The target is a DUF6894 domain-containing protein from an unclassified Mesorhizobium, and the sequence used may be just one domain of it. Its binding site spans a helix face, a neighbouring strand and adjoining loops, with hydrophobic patches set among mostly acidic side chains.

Target sequence: MPRYFFHVDNGEFIPDETGADLPDLQAARREAVRAAGEMIDEAQESFWDHLSLWNMHVTDSDHRLLFTLTFGAKIPSGDARYIPDQAATSASGSLDG

The starting design was a helical minibinder of 81 residues: SLFPRVLRIAREHGIEVSTPQAELMQVIIREARRTGMSIEEVAERYRERIRRFGISEEEFRRRLRRILRHLERVERRMRRQ

Predicted starting complex, target first:
């Protein structure tokens, strides 16, 4: 069973020195999203004061970076509006499946 | 946040927990404290997630209880100061 390591960097680096044995990459992605969601929801530090800096880096036992989860907010610099039914989201491609 | 404390206690006492396991443990502790439910009752709600780690529920609960005891000792010591 592969071992995955879930390192958090939210302005403070919190390494995962133990890792978790999970059956595959899909399981690692699922646990990463679950844990990240809980941490972000429970952030007692002002998330809005540190808008761009929540990352979780997931590696294998060889320190190979498999993926990074990033959570952040961007504040528009100008007069930006979001209108549901924006054609721009569909301009570059189609769903293959 | 309890997550850094849970992880620190586990490391200090040789209790093997990964980041997502420590996060689930702090979720269980916070919910038990918020609701007044026992650790056993809250852990029961999360048994399906615990099983995903390949750890028996018995072993996970034992590690959780050991971590909680140390956490409460630290918190009591801090209050006496």
């Amino acid at each position: 069973m592969p071992r995955y390591f879930f390192h958090v960097d939210n302005g403070e680096f919190i390494p995962d020195e133990t890792g978790a044995d999970l059956p595959d990459l899909q399981a690692a992605r699922r646990e990463a999203v679950r844990a990240a969601g809980e941490m972000i929801d429970e952030a007692q530090e002002s998330f809005w004061d540190h808008l761009s800096l929540w990352n979780m880096h997931v590696t294998d036992s060889d320190h190979r970076l498999l993926f990074t989860l990033t959570f952040g907010a961007k504040i528009p610099s100008g007069d930006a509006r979001y209108i549901p039914d924006q054609a721009a989201t569909s301009a570059s491609g189609s769903l293959d499946g | 946040s309890l997550f850094p404390r849970v992880l620190r206690i586990a490391r200090e006492h040789g209790i093997e927990v990964s980041t997502p396991q420590a996060e689930l443990m702090q979720v269980i502790i916070r919910e038990a404290r918020r609701t007044g439910m026992s650790i056993e009752e809250v852990a029961e709600r999360y048994r399906e997630r615990i099983r995903r780690f390949g750890i028996s529920e018995e072993e996970f609960r034992r590690r959780l209880r050991r971590i909680l005891r140390h956490l409460e000792r630290v918190e009591r010591r801090m209050r006496r100061q």

All structures and binding changes described here were predicted computationally, and none was measured.

The first variant was E16H/L24Y. Binder E16, in a loop, only grazed target T18, and L24, on helix 2, only grazed target R34. Checked in silico, the pair looked like a wash. H16 stayed peripheral, while Y24 lay against target R34 and hydrogen-bonded to it and to E31. Binder R30 lost its salt bridge to target E42, which may have offset those gains. The start remained the working design.

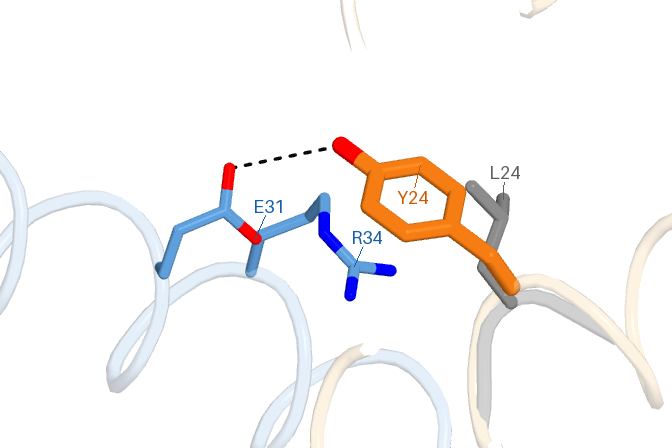
L24Y is shown beside target E31 and R34, with the old side chain gray, the new one orange and target residues blue. Throughout, dashed lines are the polar contacts of just the one model drawn; the text counts only contacts that most of the models share.

T19Y/E23Q changed two helix 2 residues. T19 had nestled against target F6 and D16, hydrogen-bonding to the F6 backbone and, through its own backbone, to D16. E23 had rested on target A35, E38 and M39. The predicted effect on binding was unfavorable, and no reliable bound arrangement emerged. Tyrosine may have been too large for the threonine's place, though the two changes were not separated.

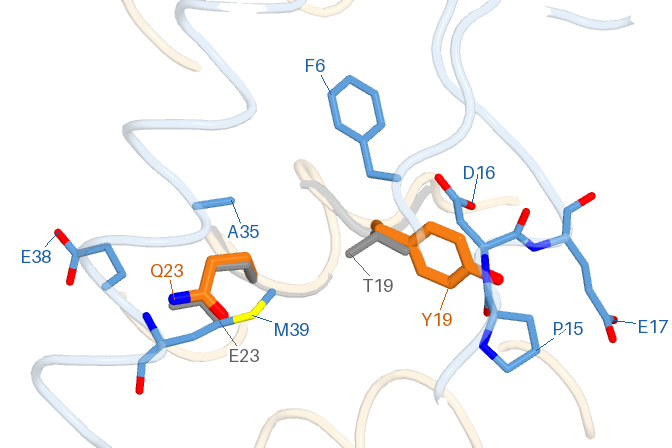
T19Y/E23Q is overlaid on the earlier pose, near target F6, D16, A35, E38 and M39.

In V17R/R49D, the loop valine had made a backbone hydrogen bond to target T18, and the helix 3 arginine had leaned on target R34 despite their like charges. This variant showed poorer predicted binding and could not be placed with confidence. Any relief of repulsion at position 49 apparently failed to cover the pair's costs.

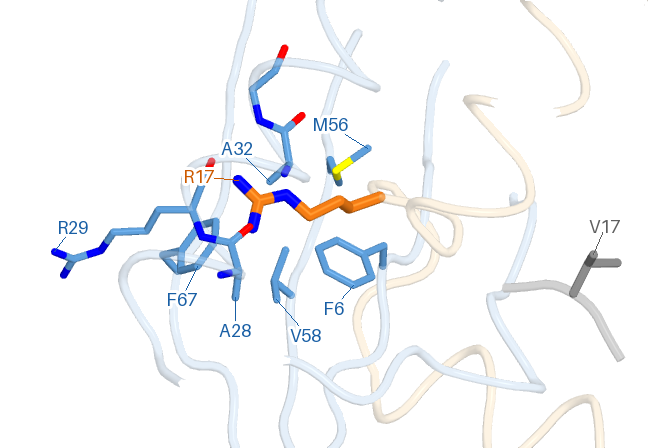
V17R is superimposed on the earlier pose, with target residues including F6, A32, V33 and M56.

L7E/L24D replaced two marginal leucines, one on helix 1 brushing target I14 and P15, the other near target R34. Computationally this was a downgrade, with no dependable pose. Two more carboxylates were plausibly unwelcome beside an already acidic surface.

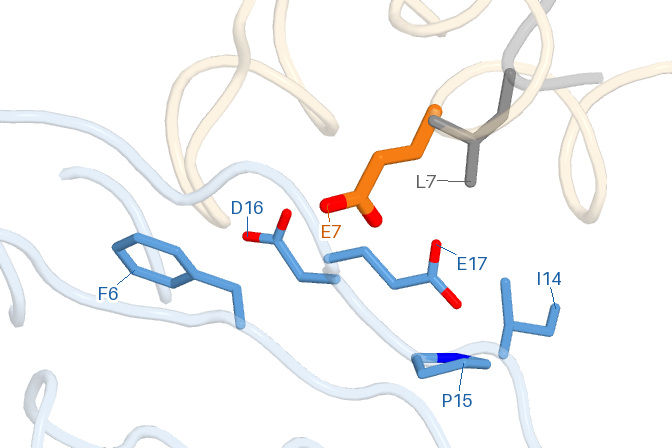
L7E is laid onto the earlier pose beside target I14, P15, D16 and E17.

L7R changed only the leucine that skimmed target I14 and P15. Its computed effect was about neutral. The arginine lay along I14 and hydrogen-bonded to the P15 backbone, but an exposed bond of that kind probably gains little over one to water.

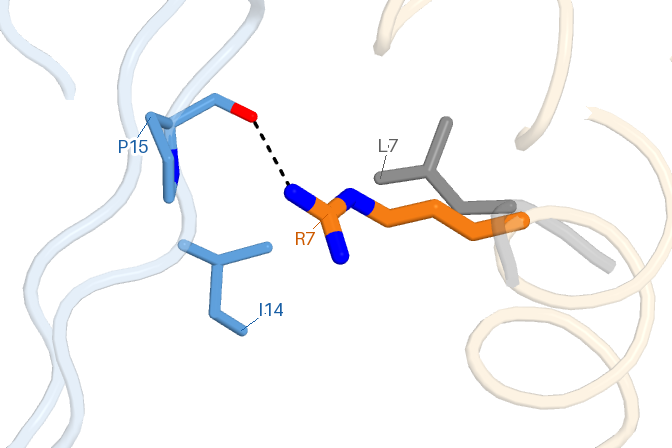
L7R is shown with target I14 and P15.

T19R exchanged the threonine held against target F6 and D16. The variant showed weaker modelled binding, and its placement was uncertain. As a single change, it suggested that this position needed a compact side chain able to bond to the target backbone at short range.

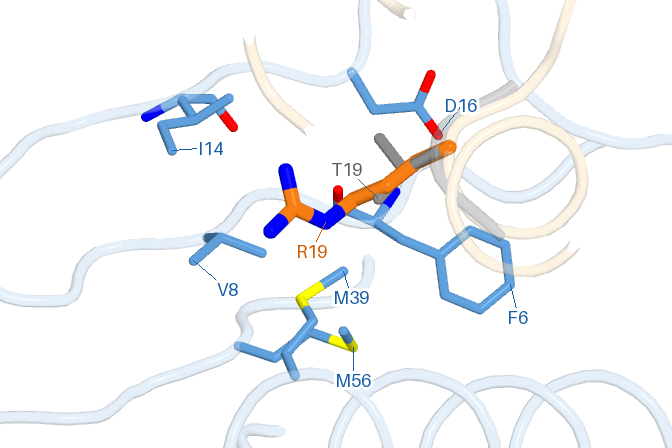
T19R is overlaid on the earlier pose among target F6, V8, I14, D16 and M39.

V17Y/P20W flanked that threonine. V17 had bonded through its backbone to target T18, while P20 touched target F6 and made a backbone hydrogen bond to R34. In silico, the pair looked like a step down. No trustworthy pose resulted, so crowding by the two large rings is only a guess.

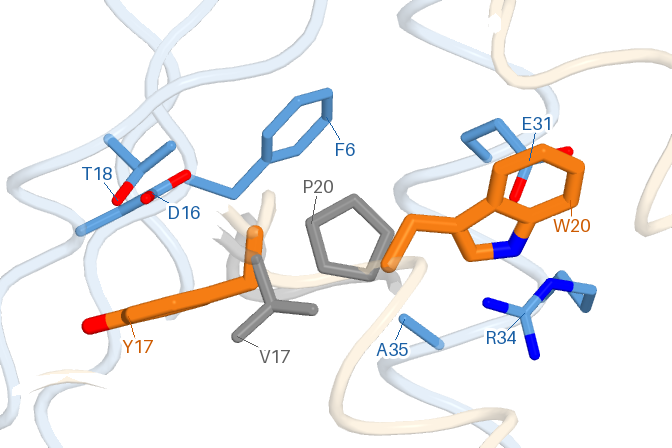
V17Y/P20W is placed on the earlier pose near target F6, T18, E31, R34 and A35.

V27K altered a helix 2 valine that rested on target E38. The predicted effect on binding was essentially nil. Lysine kept the contact and added a salt bridge to E38, and binder E23 gained one to target R34. The cost of desolvating these surface charges may have cancelled their attraction.

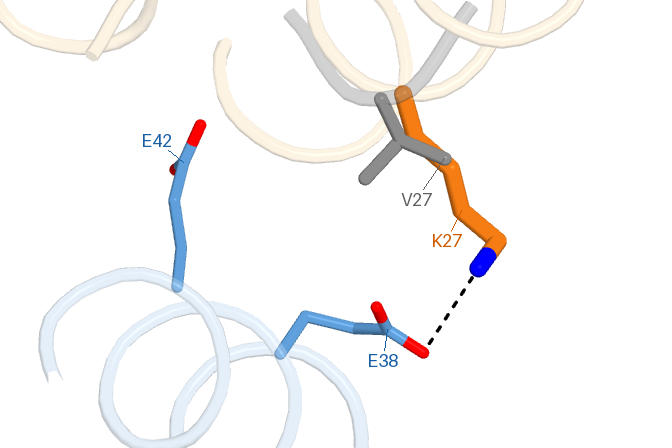
V27K is shown with target E38 and E42.

In R30L/R52K, binder R30 had formed a salt bridge with target E42, and binder R52 had sat near the target's own R30. The variant was predicted to bind less well and had no well-defined pose. Losing the bridge may have mattered, but neither change was tested alone.

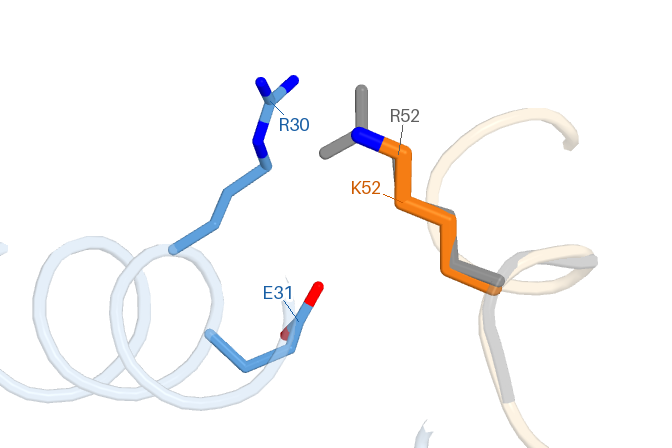
R52K is superimposed on the earlier pose beside target R30 and E31.

T19K again replaced the threonine bonded to target F6 and D16. The calculation made it a downgrade, without a credible placement. Tyrosine, arginine and lysine here had all accompanied losses, consistent with a tight spot suited to a small hydroxyl-bearing residue.

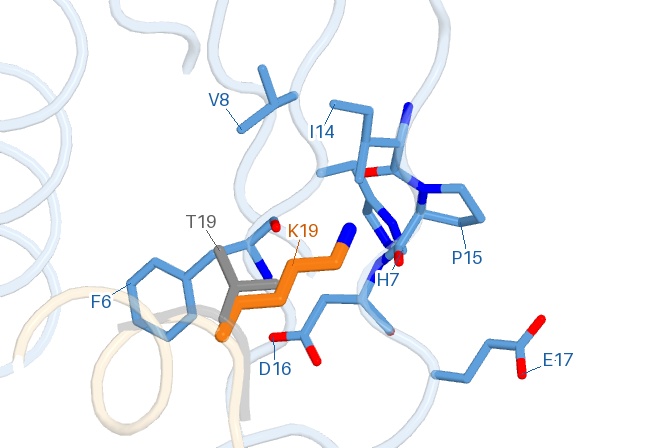
T19K is laid onto the earlier pose near target F6, V8, I14 and D16.

E23M changed the glutamate lying on target A35, E38 and M39, close to the negative charges of E38 and E42. Its predicted effect was favorable. Methionine kept the same three packing partners, binder R49 gained a salt bridge to target E38, and binder R30 lost its bridge to E42. A flexible, uncharged side chain probably removed repulsion while better matching the nonpolar A35 and M39. This became the working design.

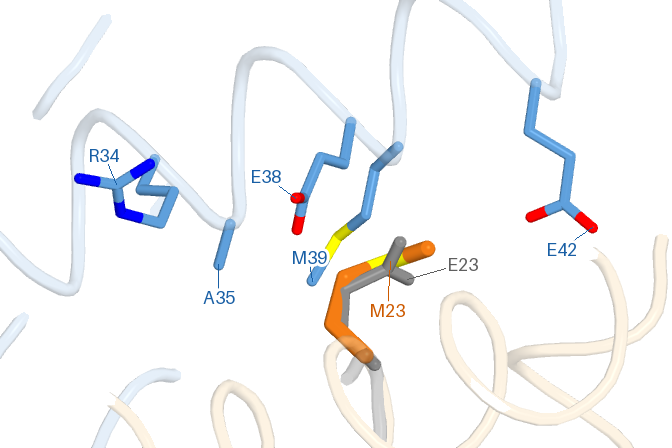
E23M is shown against target R34, A35, E38, M39 and E42.

L7I/F53A was made on that background, where L7 scarcely reached target I14 and the loop residue F53 pressed on target E31. The variant showed better predicted binding. I7 now packed against I14, whereas A53 only brushed target A20, L22 and E31. Binder P4 also met target I14, P20 met target E31, and the bridge from binder R30 to target E42 returned. Closer helix 1 packing or removal of a bulky ring beside a carboxylate could each have helped. Both changes were carried forward.

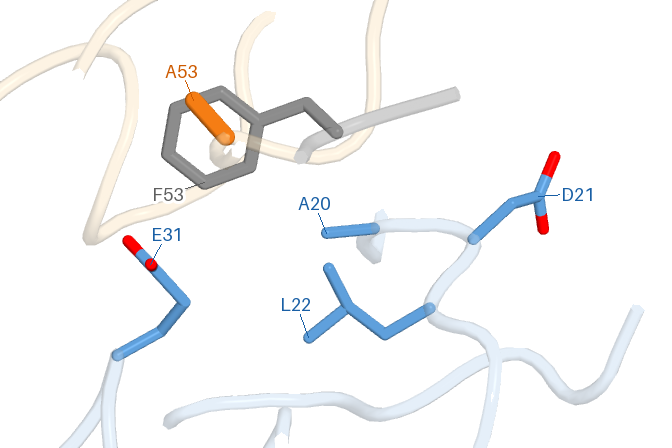
F53A is shown near target A20, D21, L22 and E31.

V17H replaced the loop valine whose backbone bonded to target T18. Checked in silico, it looked like a downgrade. That bond survived, but binder P20 shifted from target E31 to R34 and A35, and the newly gained contacts of binder P4 and R30 disappeared. Valine may help set how the binder sits, which would also fit the losses in variants carrying arginine or tyrosine here.

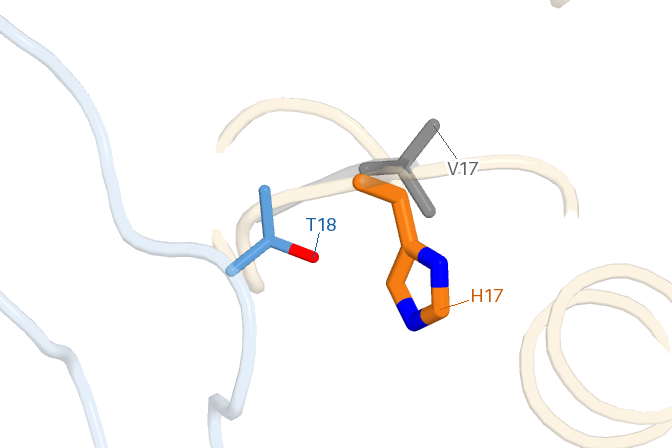
V17H is shown beside target T18.

P20I/Q26A changed the proline touching target F6 and E31 and a helix 2 glutamine that by then hardly reached target E42. The computed effect on binding was strongly favorable. I20 retained F6 and E31 and added target A20 and L22, while A26 remained marginal. Backbone hydrogen bonds formed from binder F3 to target E42 and from binder G54 to target D21, although binder S1 lost its bond to E42 and P4 left I14. Isoleucine filling a hydrophobic patch is the likeliest explanation, but a contribution from alanine cannot be excluded. Both entered the working design.

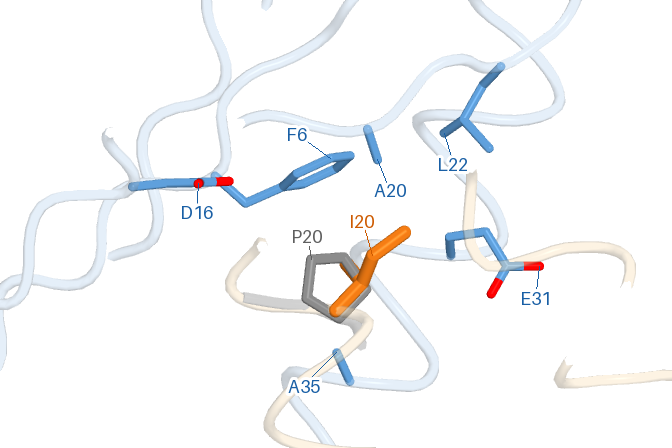
P20I is shown among target F6, A20, L22, E31 and A35.

In R49W/A53Q, the arginine had lain against target R34 and bridged to E38, and the alanine had just grazed target A20. The variant showed poorer modelled binding. Both new residues hydrogen-bonded to target E31, and W49 contacted R34 and E38. Binder I20 also reached target A35, and binder R30 bridged to E38. These gains apparently did not repay losing the R49 salt bridge and the backbone bond between binder G54 and target D21.

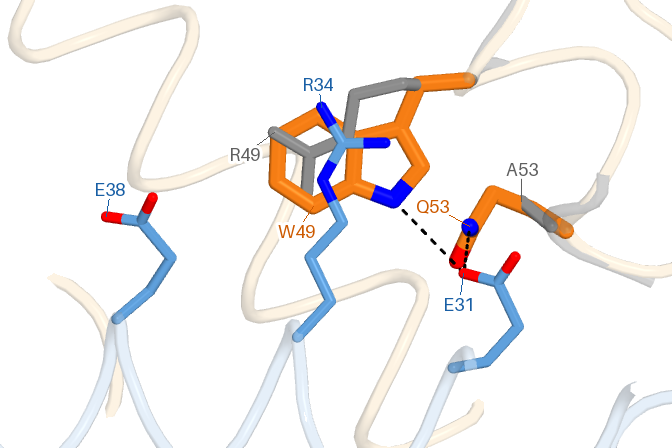
R49W/A53Q is shown with target E31, R34 and E38.

V27G removed the side chain resting on target E38. Computationally, this was a step backward. Glycine made no lasting target contact and may also have loosened helix 2. Since lysine had been tolerated earlier, the position seemed to need a side chain that reached E38 more than it needed valine itself.

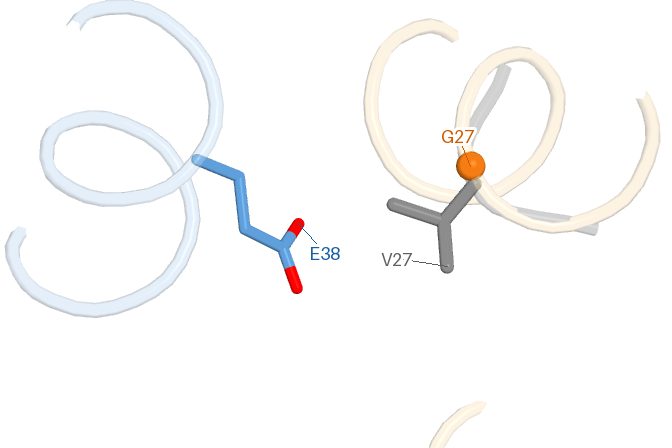
V27G is shown beside target E38.

L2E/I20Y replaced a helix 1 leucine whose backbone bonded to target E42 and the isoleucine seated on target F6, A20, L22 and E31. The predicted effect was strongly unfavorable, and no convincing pose remained. Tyrosine may have overfilled the patch, as tryptophan perhaps had, and glutamate may have been repelled by E42. Their shares of the loss could not be separated.

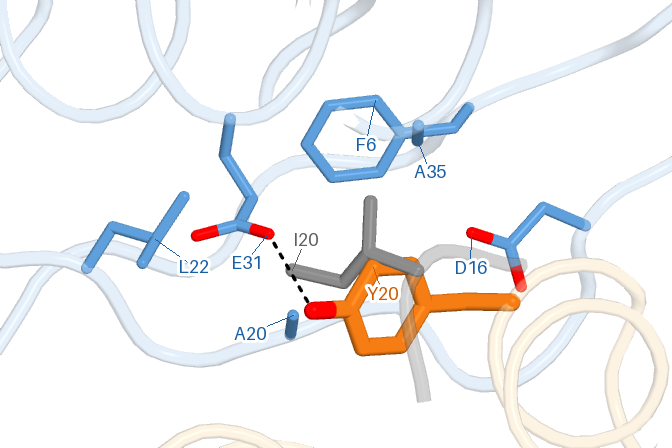
I20Y is overlaid on the earlier pose among target F6, A20, L22 and E31.

The best design overall carried L7I/P20I/E23M/Q26A/F53A, with a confidently modelled interface and far better predicted binding than the start.

Its sequence was: SLFPRVIRIAREHGIEVSTIQAMLMAVIIREARRTGMSIEEVAERYRERIRRAGISEEEFRRRLRRILRHLERVERRMRRQ

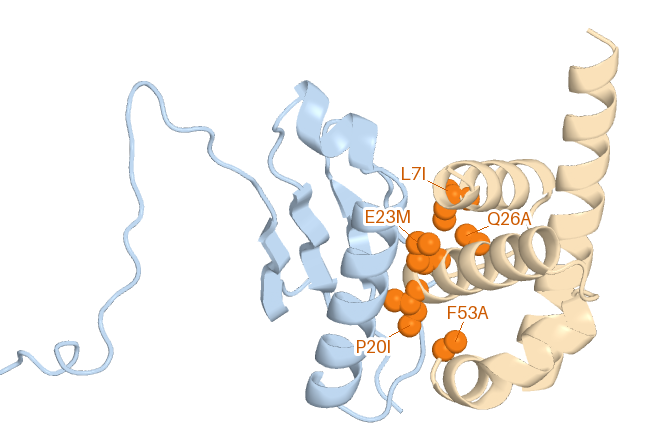
The whole final complex is shown with the target pale blue, the binder pale orange and side chains that differ from the start as orange spheres.

Against this target, the predictions favored an interface carried by binder helix 2. That meant a small hydrogen-bonding threonine at 19 against target F6 and D16, a branched aliphatic residue at 20 over target F6, A20 and L22, and an uncharged, flexible hydrophobe at 23 across target A35 and M39. Position 27 needed a side chain that reached target E38.

Around that core, they favored keeping valine at binder position 17, the backbone bonds to target T18, D21 and E42, and binder arginines 30 and 49 facing the target's acidic helix. Isoleucine at 7 and alanine at 53 were favored as a pair. The predictions argued against long or bulky residues at 17 and 19, glutamate at 23 and glycine at 27, and, on the evidence of paired changes only, against large aromatics at 20 and added acidic residues. Extra surface hydrogen bonds and salt bridges alone brought little predicted benefit, whereas the improved variants all placed well-fitting nonpolar side chains on the target's hydrophobic patches.